Interface mutations in a minibinder against a Novosphingobium response regulator receiver domain-containing protein

Target sequence: MQFWAFVSSVPAILVVDDEVLIAWNLAMDLESMGAEVIGPFHSLDDALAGVADVTPTLAVLDINLHDRKVWPLAEVLSERGVPMLFVSADIDHGHIAARFPSARKVQKPISAAELKRHVSEMTASTLG

Starting binder sequence: SSIEQYFAFASYLLRLRREARRRYERAVREGDEREARRAENEYFLYRDMYRQAFGILRAKIARQ

The 64-residue binder initially laid two helices across a site comprising the target's N-terminal helix (Phe3, Trp4, Phe6, Val7), a hydrophobic helical face (Val20, Leu21, Trp24, Met28) bordered by Asp29 and Glu31, and a strand bearing Glu36 and Ile38. All structures were modelled, and their implications for binding were estimated without experimental testing. Each variant was made from, and compared with, the best design up to that point, termed the reference. Mutations always denote binder positions.

Variant 1. F7I+Y50E replaced two aromatic residues that lay against target Trp24, with Phe7 also touching target Val20 and Tyr50 target Glu31. Predicted affinity fell, and the binder could not be placed reliably. Trp24 probably lost cover, and the new carboxylate may have repelled Glu31.

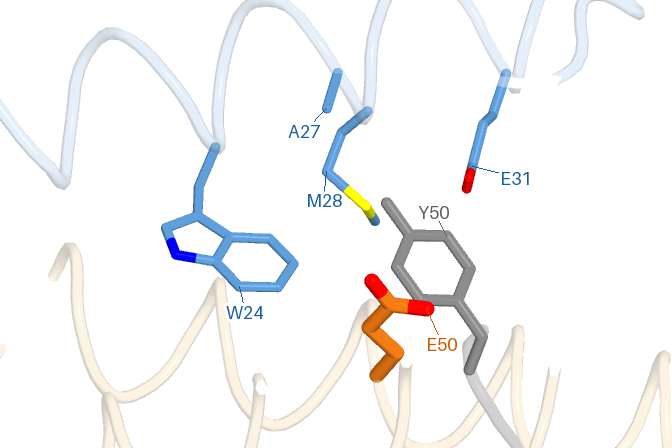
Y50E beside target Trp24, Met28 and Glu31, with the old side chain gray, the new one orange and target residues blue. Dashes in these pictures mark polar contacts in a single prediction; the text goes by what most predictions agree on, which may be fewer bonds.

Variant 2. R47Y+I61L altered Arg47, which grazed target Phe6, and Ile61, which rested on target Leu21. The modelled interaction became weaker. No dependable binding geometry emerged, and the modest original contacts did not explain why.

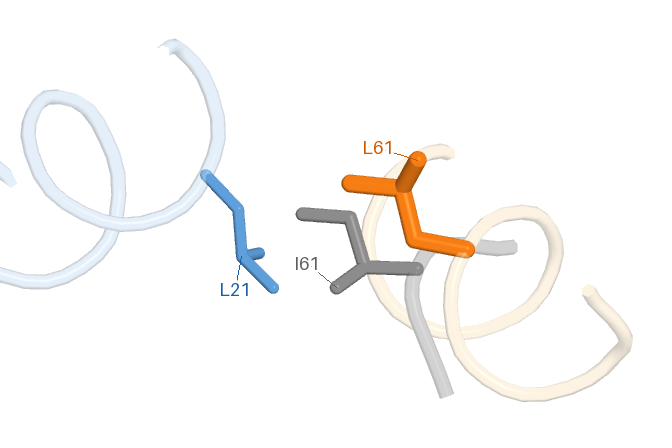
I61L next to target Leu21.

Variant 3. E25R+E40D changed the glutamates lying against target Trp4 and Phe3, respectively. Predicted affinity dropped, leaving the binder's position uncertain. The shorter aspartate may have reached Phe3 poorly, although the charge reversal at position 25 could equally have been responsible.

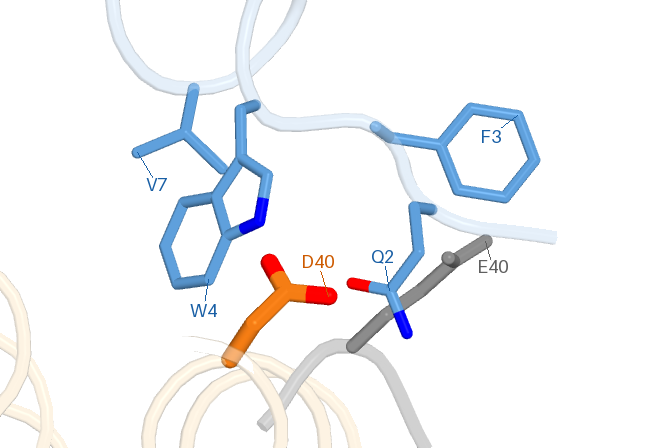
E40D with target Gln2, Phe3, Trp4 and Val7.

Variant 4. R17K+R21E replaced two arginines: Arg17 formed a salt bridge with target Glu31, while Arg21 paired with target Glu36 and hydrogen-bonded to the target backbone at Val7. The result was a weaker modelled interaction with no well-defined complex. A glutamate at position 21 would be expected to repel Glu36 and could not donate the hydrogen bond.

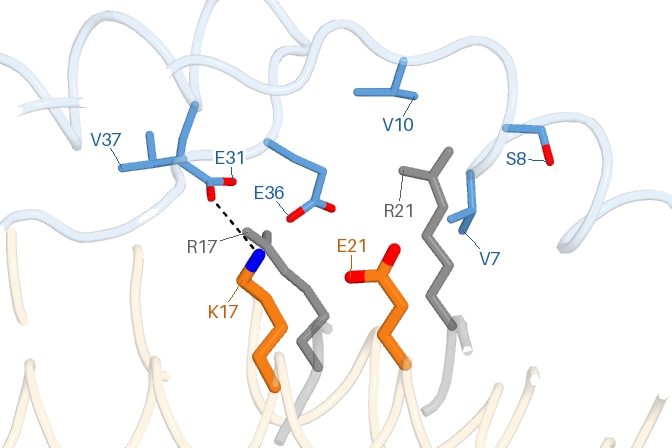
R17K and R21E among target Val7, Ser8, Glu31 and Glu36.

Variant 5. Y43L+F54V put aliphatic side chains in place of Tyr43, which contacted target Phe3, Phe6 and Val7, and Phe54, which contacted target Trp24 and Met28. Predicted affinity declined, and no reliable placement was found. The smaller residues may have left gaps at both hydrophobic patches.

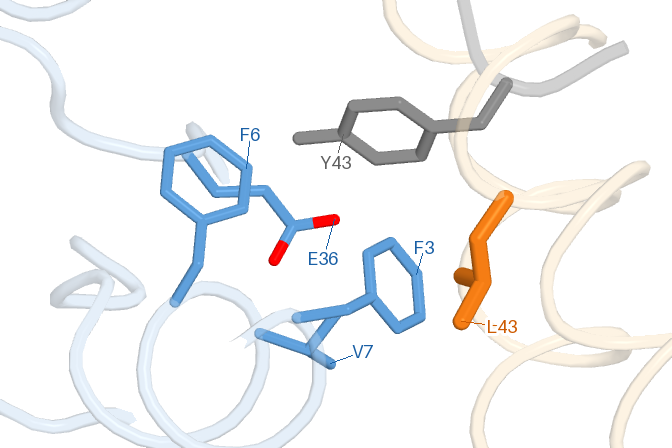
Y43L near target Phe3, Phe6, Val7 and Glu36.

Variant 6. F7M+E40F exchanged Phe7, on target Val20 and Trp24, and Glu40, on target Phe3. Predicted affinity rose, and this variant became the reference. Met7 kept both contacts and added target Leu21, while Phe40 lay across target Phe3, Trp4 and Val7. Binder Arg21 and Tyr24 gained hydrogen bonds to the target backbone, although binder Tyr24 and Tyr43 left Phe3. A phenyl ring plausibly suited this nonpolar patch better than a carboxylate, and flexible methionine may have fitted its own patch more closely, but their contributions were not separated.

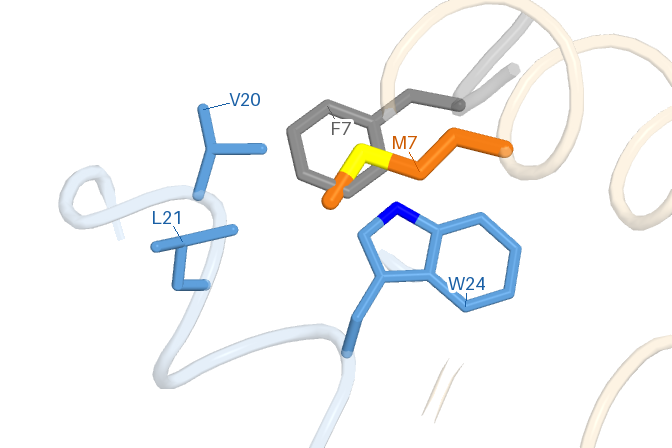
F7M against target Val20, Leu21 and Trp24.

Variant 7. F54M+I61L changed Phe54, now touching target Trp24, Met28 and Glu31, and Ile61, on target Leu21. The modelled interaction weakened. Leu61 still met Leu21, whereas Met54 retained only Met28, suggesting that the ring's other contacts had been lost without compensation.

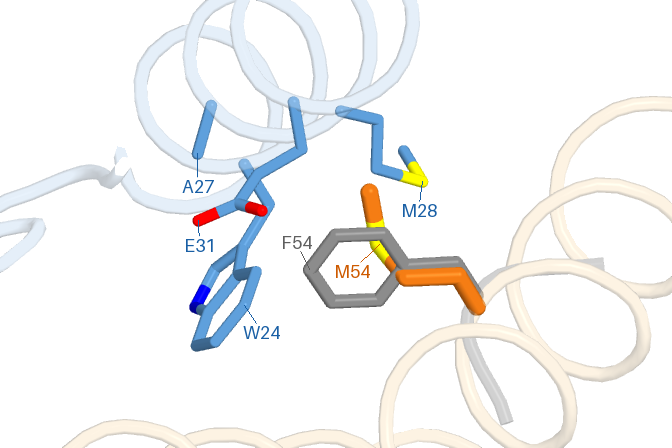
F54M with target Trp24, Ala27, Met28 and Glu31.

Variant 8. E25K+F40W reversed the charge of Glu25, in marginal contact with target Ser8, and enlarged Phe40, seated on target Phe3, Trp4 and Val7. Predicted affinity fell sharply, and the binding geometry became uncertain. The indole may have been too bulky, though an effect of the lysine could not be excluded.

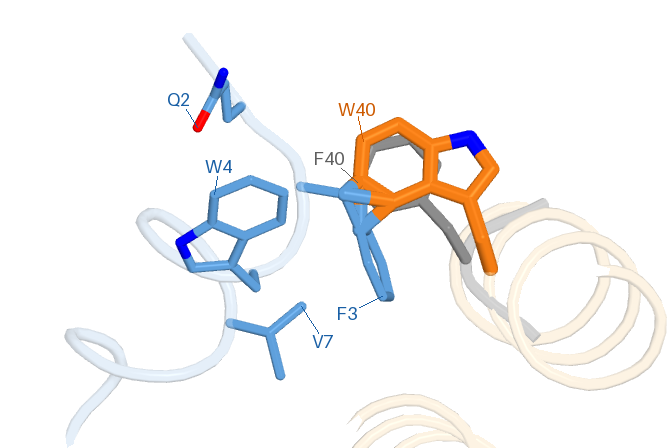
F40W beside target Gln2, Phe3, Trp4 and Val7.

Variant 9. A10I+E25F introduced larger hydrophobic residues at Ala10, which faced target Trp24, and Glu25, which brushed target Ser8. The modelled interaction was much weaker, with no credible docking arrangement. Branched isoleucine may have crowded Trp24 where a methyl group had fitted.

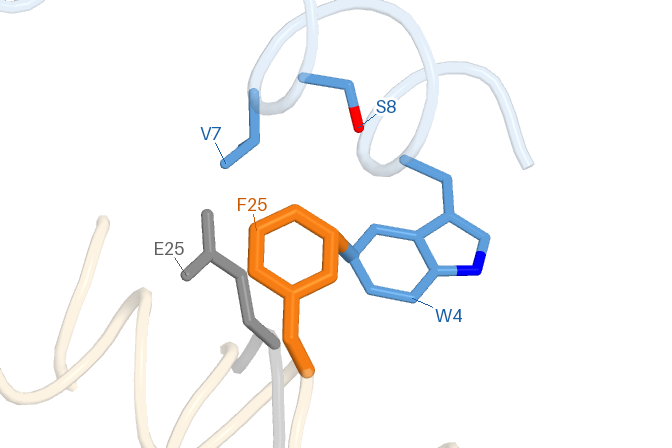
E25F near target Trp4, Val7 and Ser8.

Variant 10. A10M+L57I altered two neighbours of target Trp24: Ala10, and Leu57, which also touched target Met28. A large fall in predicted affinity followed, and the complex was poorly defined. Crowding at position 10 was again plausible, as was disturbed packing from moving the branch point at position 57.

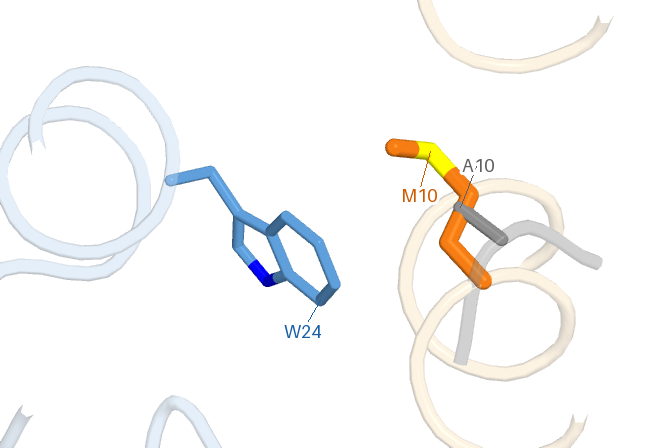
A10M facing target Trp24.

Variant 11. R21P+F44I+R58L replaced Arg21, bonded to target Glu36 and the target backbone at Ser8 and Val10; Phe44, on target Phe6 and Val7; and Arg58, which lay on target Met28 and paired with target Asp29. Predicted affinity decreased. The binder docked differently, and none of the new residues kept a consistent target contact. Lost salt bridges and a proline within the first helix probably both contributed.

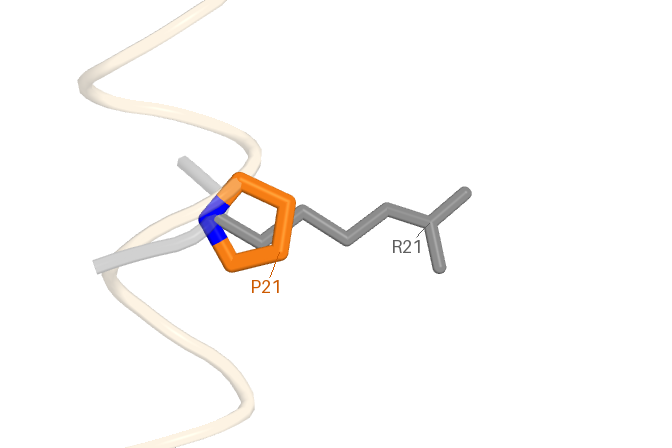
R21P, with the old binder superposed on the new pose and no target residue close enough to draw.

Variant 12. R18M+R21V removed two arginines salt-bridged to target Glu36; Arg18 also touched target Ile38, and Arg21 bonded to the target backbone. The modelled interaction became far weaker, and no trustworthy placement remained. Nonpolar side chains presumably could not replace these polar bonds.

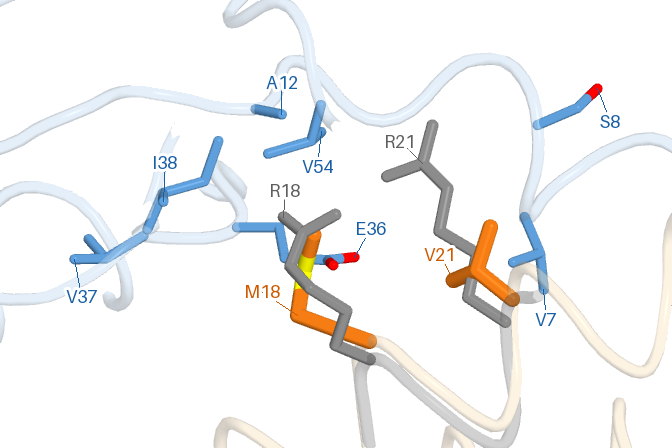
R18M and R21V, superposed on the earlier design's pose, near target Val7, Ser8, Glu36 and Ile38.

Variant 13. D48A+I61L changed Asp48, which had no persistent target contact, and Ile61, on target Leu21. Predicted affinity went down. Leu61 only skimmed target Leu21, Asn25 and Met28, and binder Arg21 lost its packing against target Val10. Leucine may have fitted less snugly, although an indirect effect of D48A remained possible.

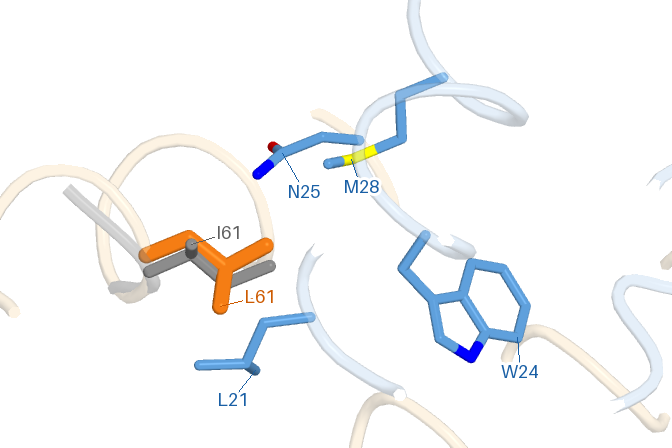
I61L among target Leu21, Trp24, Asn25 and Met28.

Variant 14. R37M+Y50F+F54Q replaced Arg37, on target Trp4; Tyr50, hydrogen-bonded to target Glu31; and Phe54, on target Trp24, Met28 and Glu31. The modelled interaction grew stronger, and all three mutations entered the reference. Met37 made no stable contact, and Phe50 lay against Trp24 and Glu31. Gln54 stayed on Met28 while hydrogen-bonding to its backbone and to target Ser32. Such bonds, unavailable to the valine and not made by the methionine tried earlier, may have offset loss of the ring, though F54Q was not tested alone.

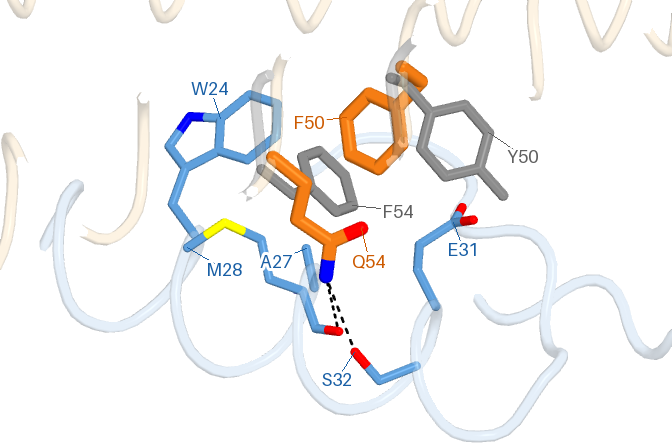
F54Q and Y50F with target Trp24, Met28, Glu31 and Ser32.

Variant 15. Y24V+F50Y shortened Tyr24, which touched target Phe3 and Trp4 and bonded to the latter's backbone, and restored the hydroxyl at position 50, beside target Trp24 and Glu31. Predicted affinity increased, making this the reference. Val24 still touched Trp4, and Tyr50 kept the same partners. Binder Phe40 gained packing against target Val7, but binder Arg18 lost its salt bridge and Gln54 its backbone bond. The contacts did not readily explain the gain.

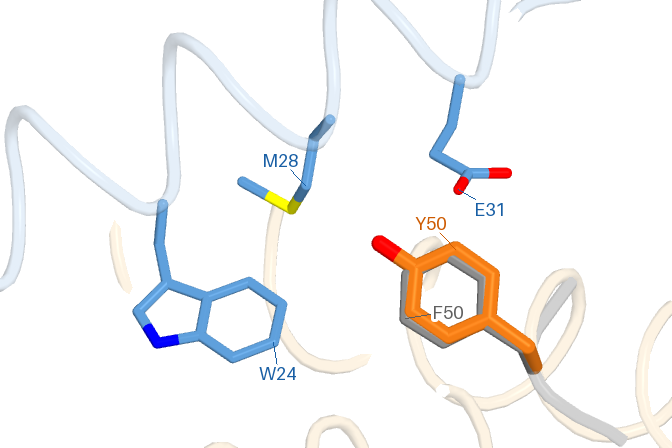
F50Y beside target Trp24, Met28 and Glu31.

Variant 16. R18T+I61L altered Arg18, by then only grazing target residues Glu36 to Gly39, and Ile61, on target Leu21. This pair weakened the modelled interaction. Thr18 met target Ile38 and Val54, and Leu61 shifted to target Met28. Despite new contacts elsewhere, binder Gln54 lost its bond to target Ser32 and binder Arg58 its salt bridge to target Asp29, suggesting a less favorable seating of the second helix.

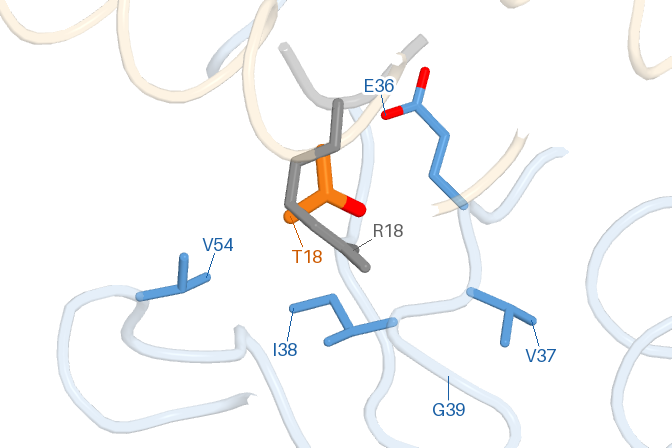
R18T near target Glu36, Ile38 and Val54.

Variant 17. A10N+Y43I changed Ala10, against target Trp24, and Tyr43, which touched target Val7 and hydrogen-bonded to target Glu36. Predicted affinity fell steeply. The binder adopted another orientation, with Asn10 lacking a regular partner and Ile43 on target Met28 and Glu31. A larger, polar residue beside Trp24, loss of the tyrosine's bond, or both may have displaced it.

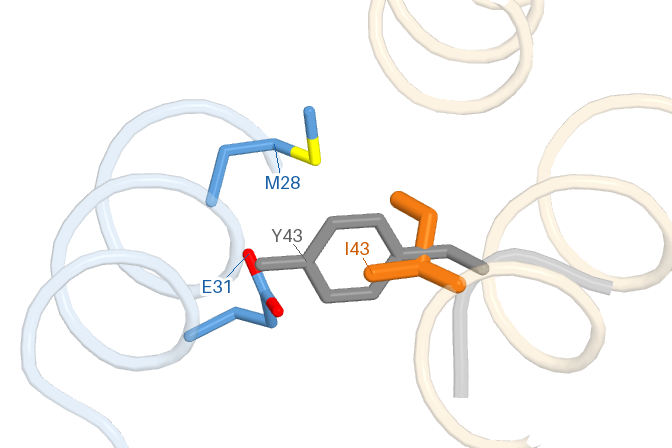
Y43I near target Met28 and Glu31, with the old binder superposed on the new pose.

Variant 18. R22Y+Y50Q+R58Q replaced Arg22, paired with target Asp53; Tyr50, on target Trp24 and Glu31; and Arg58, which paired with target Asp29 and hydrogen-bonded to target Ser32 and the Met28 backbone. The modelled interaction weakened greatly, and the binder's location was unresolved. Removing salt bridges together with aromatic packing was the likely cause.

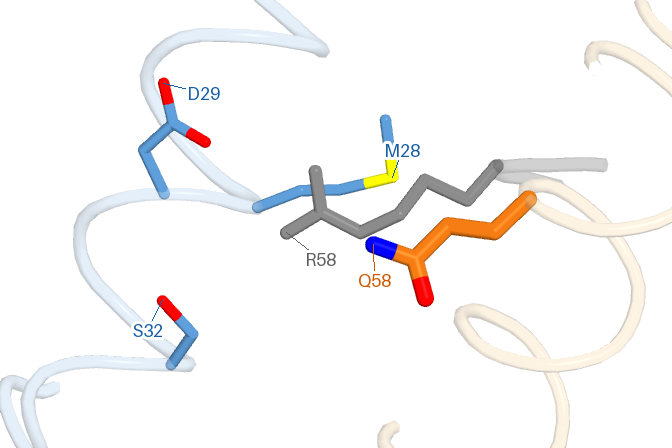
R58Q beside target Met28, Asp29 and Ser32.

Variant 15 was the best design overall, with a confidently modelled interface and a predicted affinity far above that of the starting binder. It carried F7M+Y24V+R37M+E40F+F54Q, position 50 having returned to tyrosine.

Final binder sequence: SSIEQYMAFASYLLRLRREARRRVERAVREGDEREAMRAFNEYFLYRDMYRQAQGILRAKIARQ

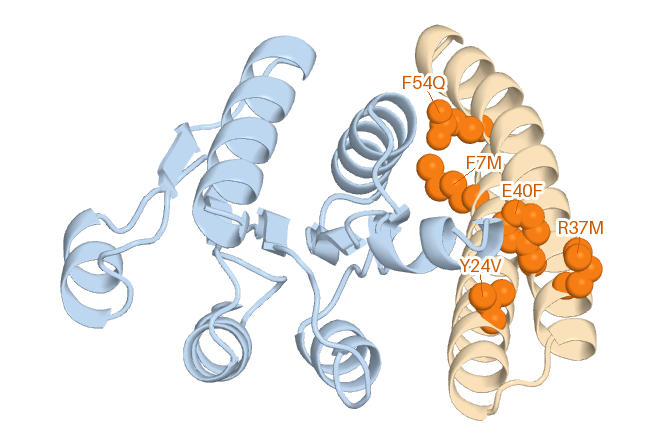
The final complex, with the target pale blue, the binder pale orange and side chains differing from the start shown as orange spheres.

Because mutations were always combined, the preferences at individual positions were inferred. The predictions favored close nonpolar packing around target Trp24, supplied by binder Met7, Leu14, Leu57, a small Ala10 and an aromatic ring, tyrosine or phenylalanine, at position 50. Binder Ile61 covered the nearby target Leu21. At the target's N-terminal helix, they favored phenylalanine at binder position 40 alongside Tyr43 and Phe44, with binder Val24 and Met37 among the residues meeting target Trp4 in the final model.

Around these patches, the predictions favored arginines facing the target's acidic residues: binder Arg17 with Glu31, Arg21 with Glu36, Arg22 with Asp53 and Arg58 with Asp29. Arg21 and Arg58 also bonded to the target backbone. Binder position 54 suited glutamine, which could both rest on target Met28 and bond to target Ser32.

The changes to avoid, judged by the combinations that lowered predicted affinity, were enlarging binder Ala10, removing Arg21 or Arg58, giving up the ring at position 43 or 50, and placing an acid or tryptophan at position 40. Every variant containing I61L or a replacement of binder Glu25 also had a weaker modelled interaction, although the structural reasons were less clear.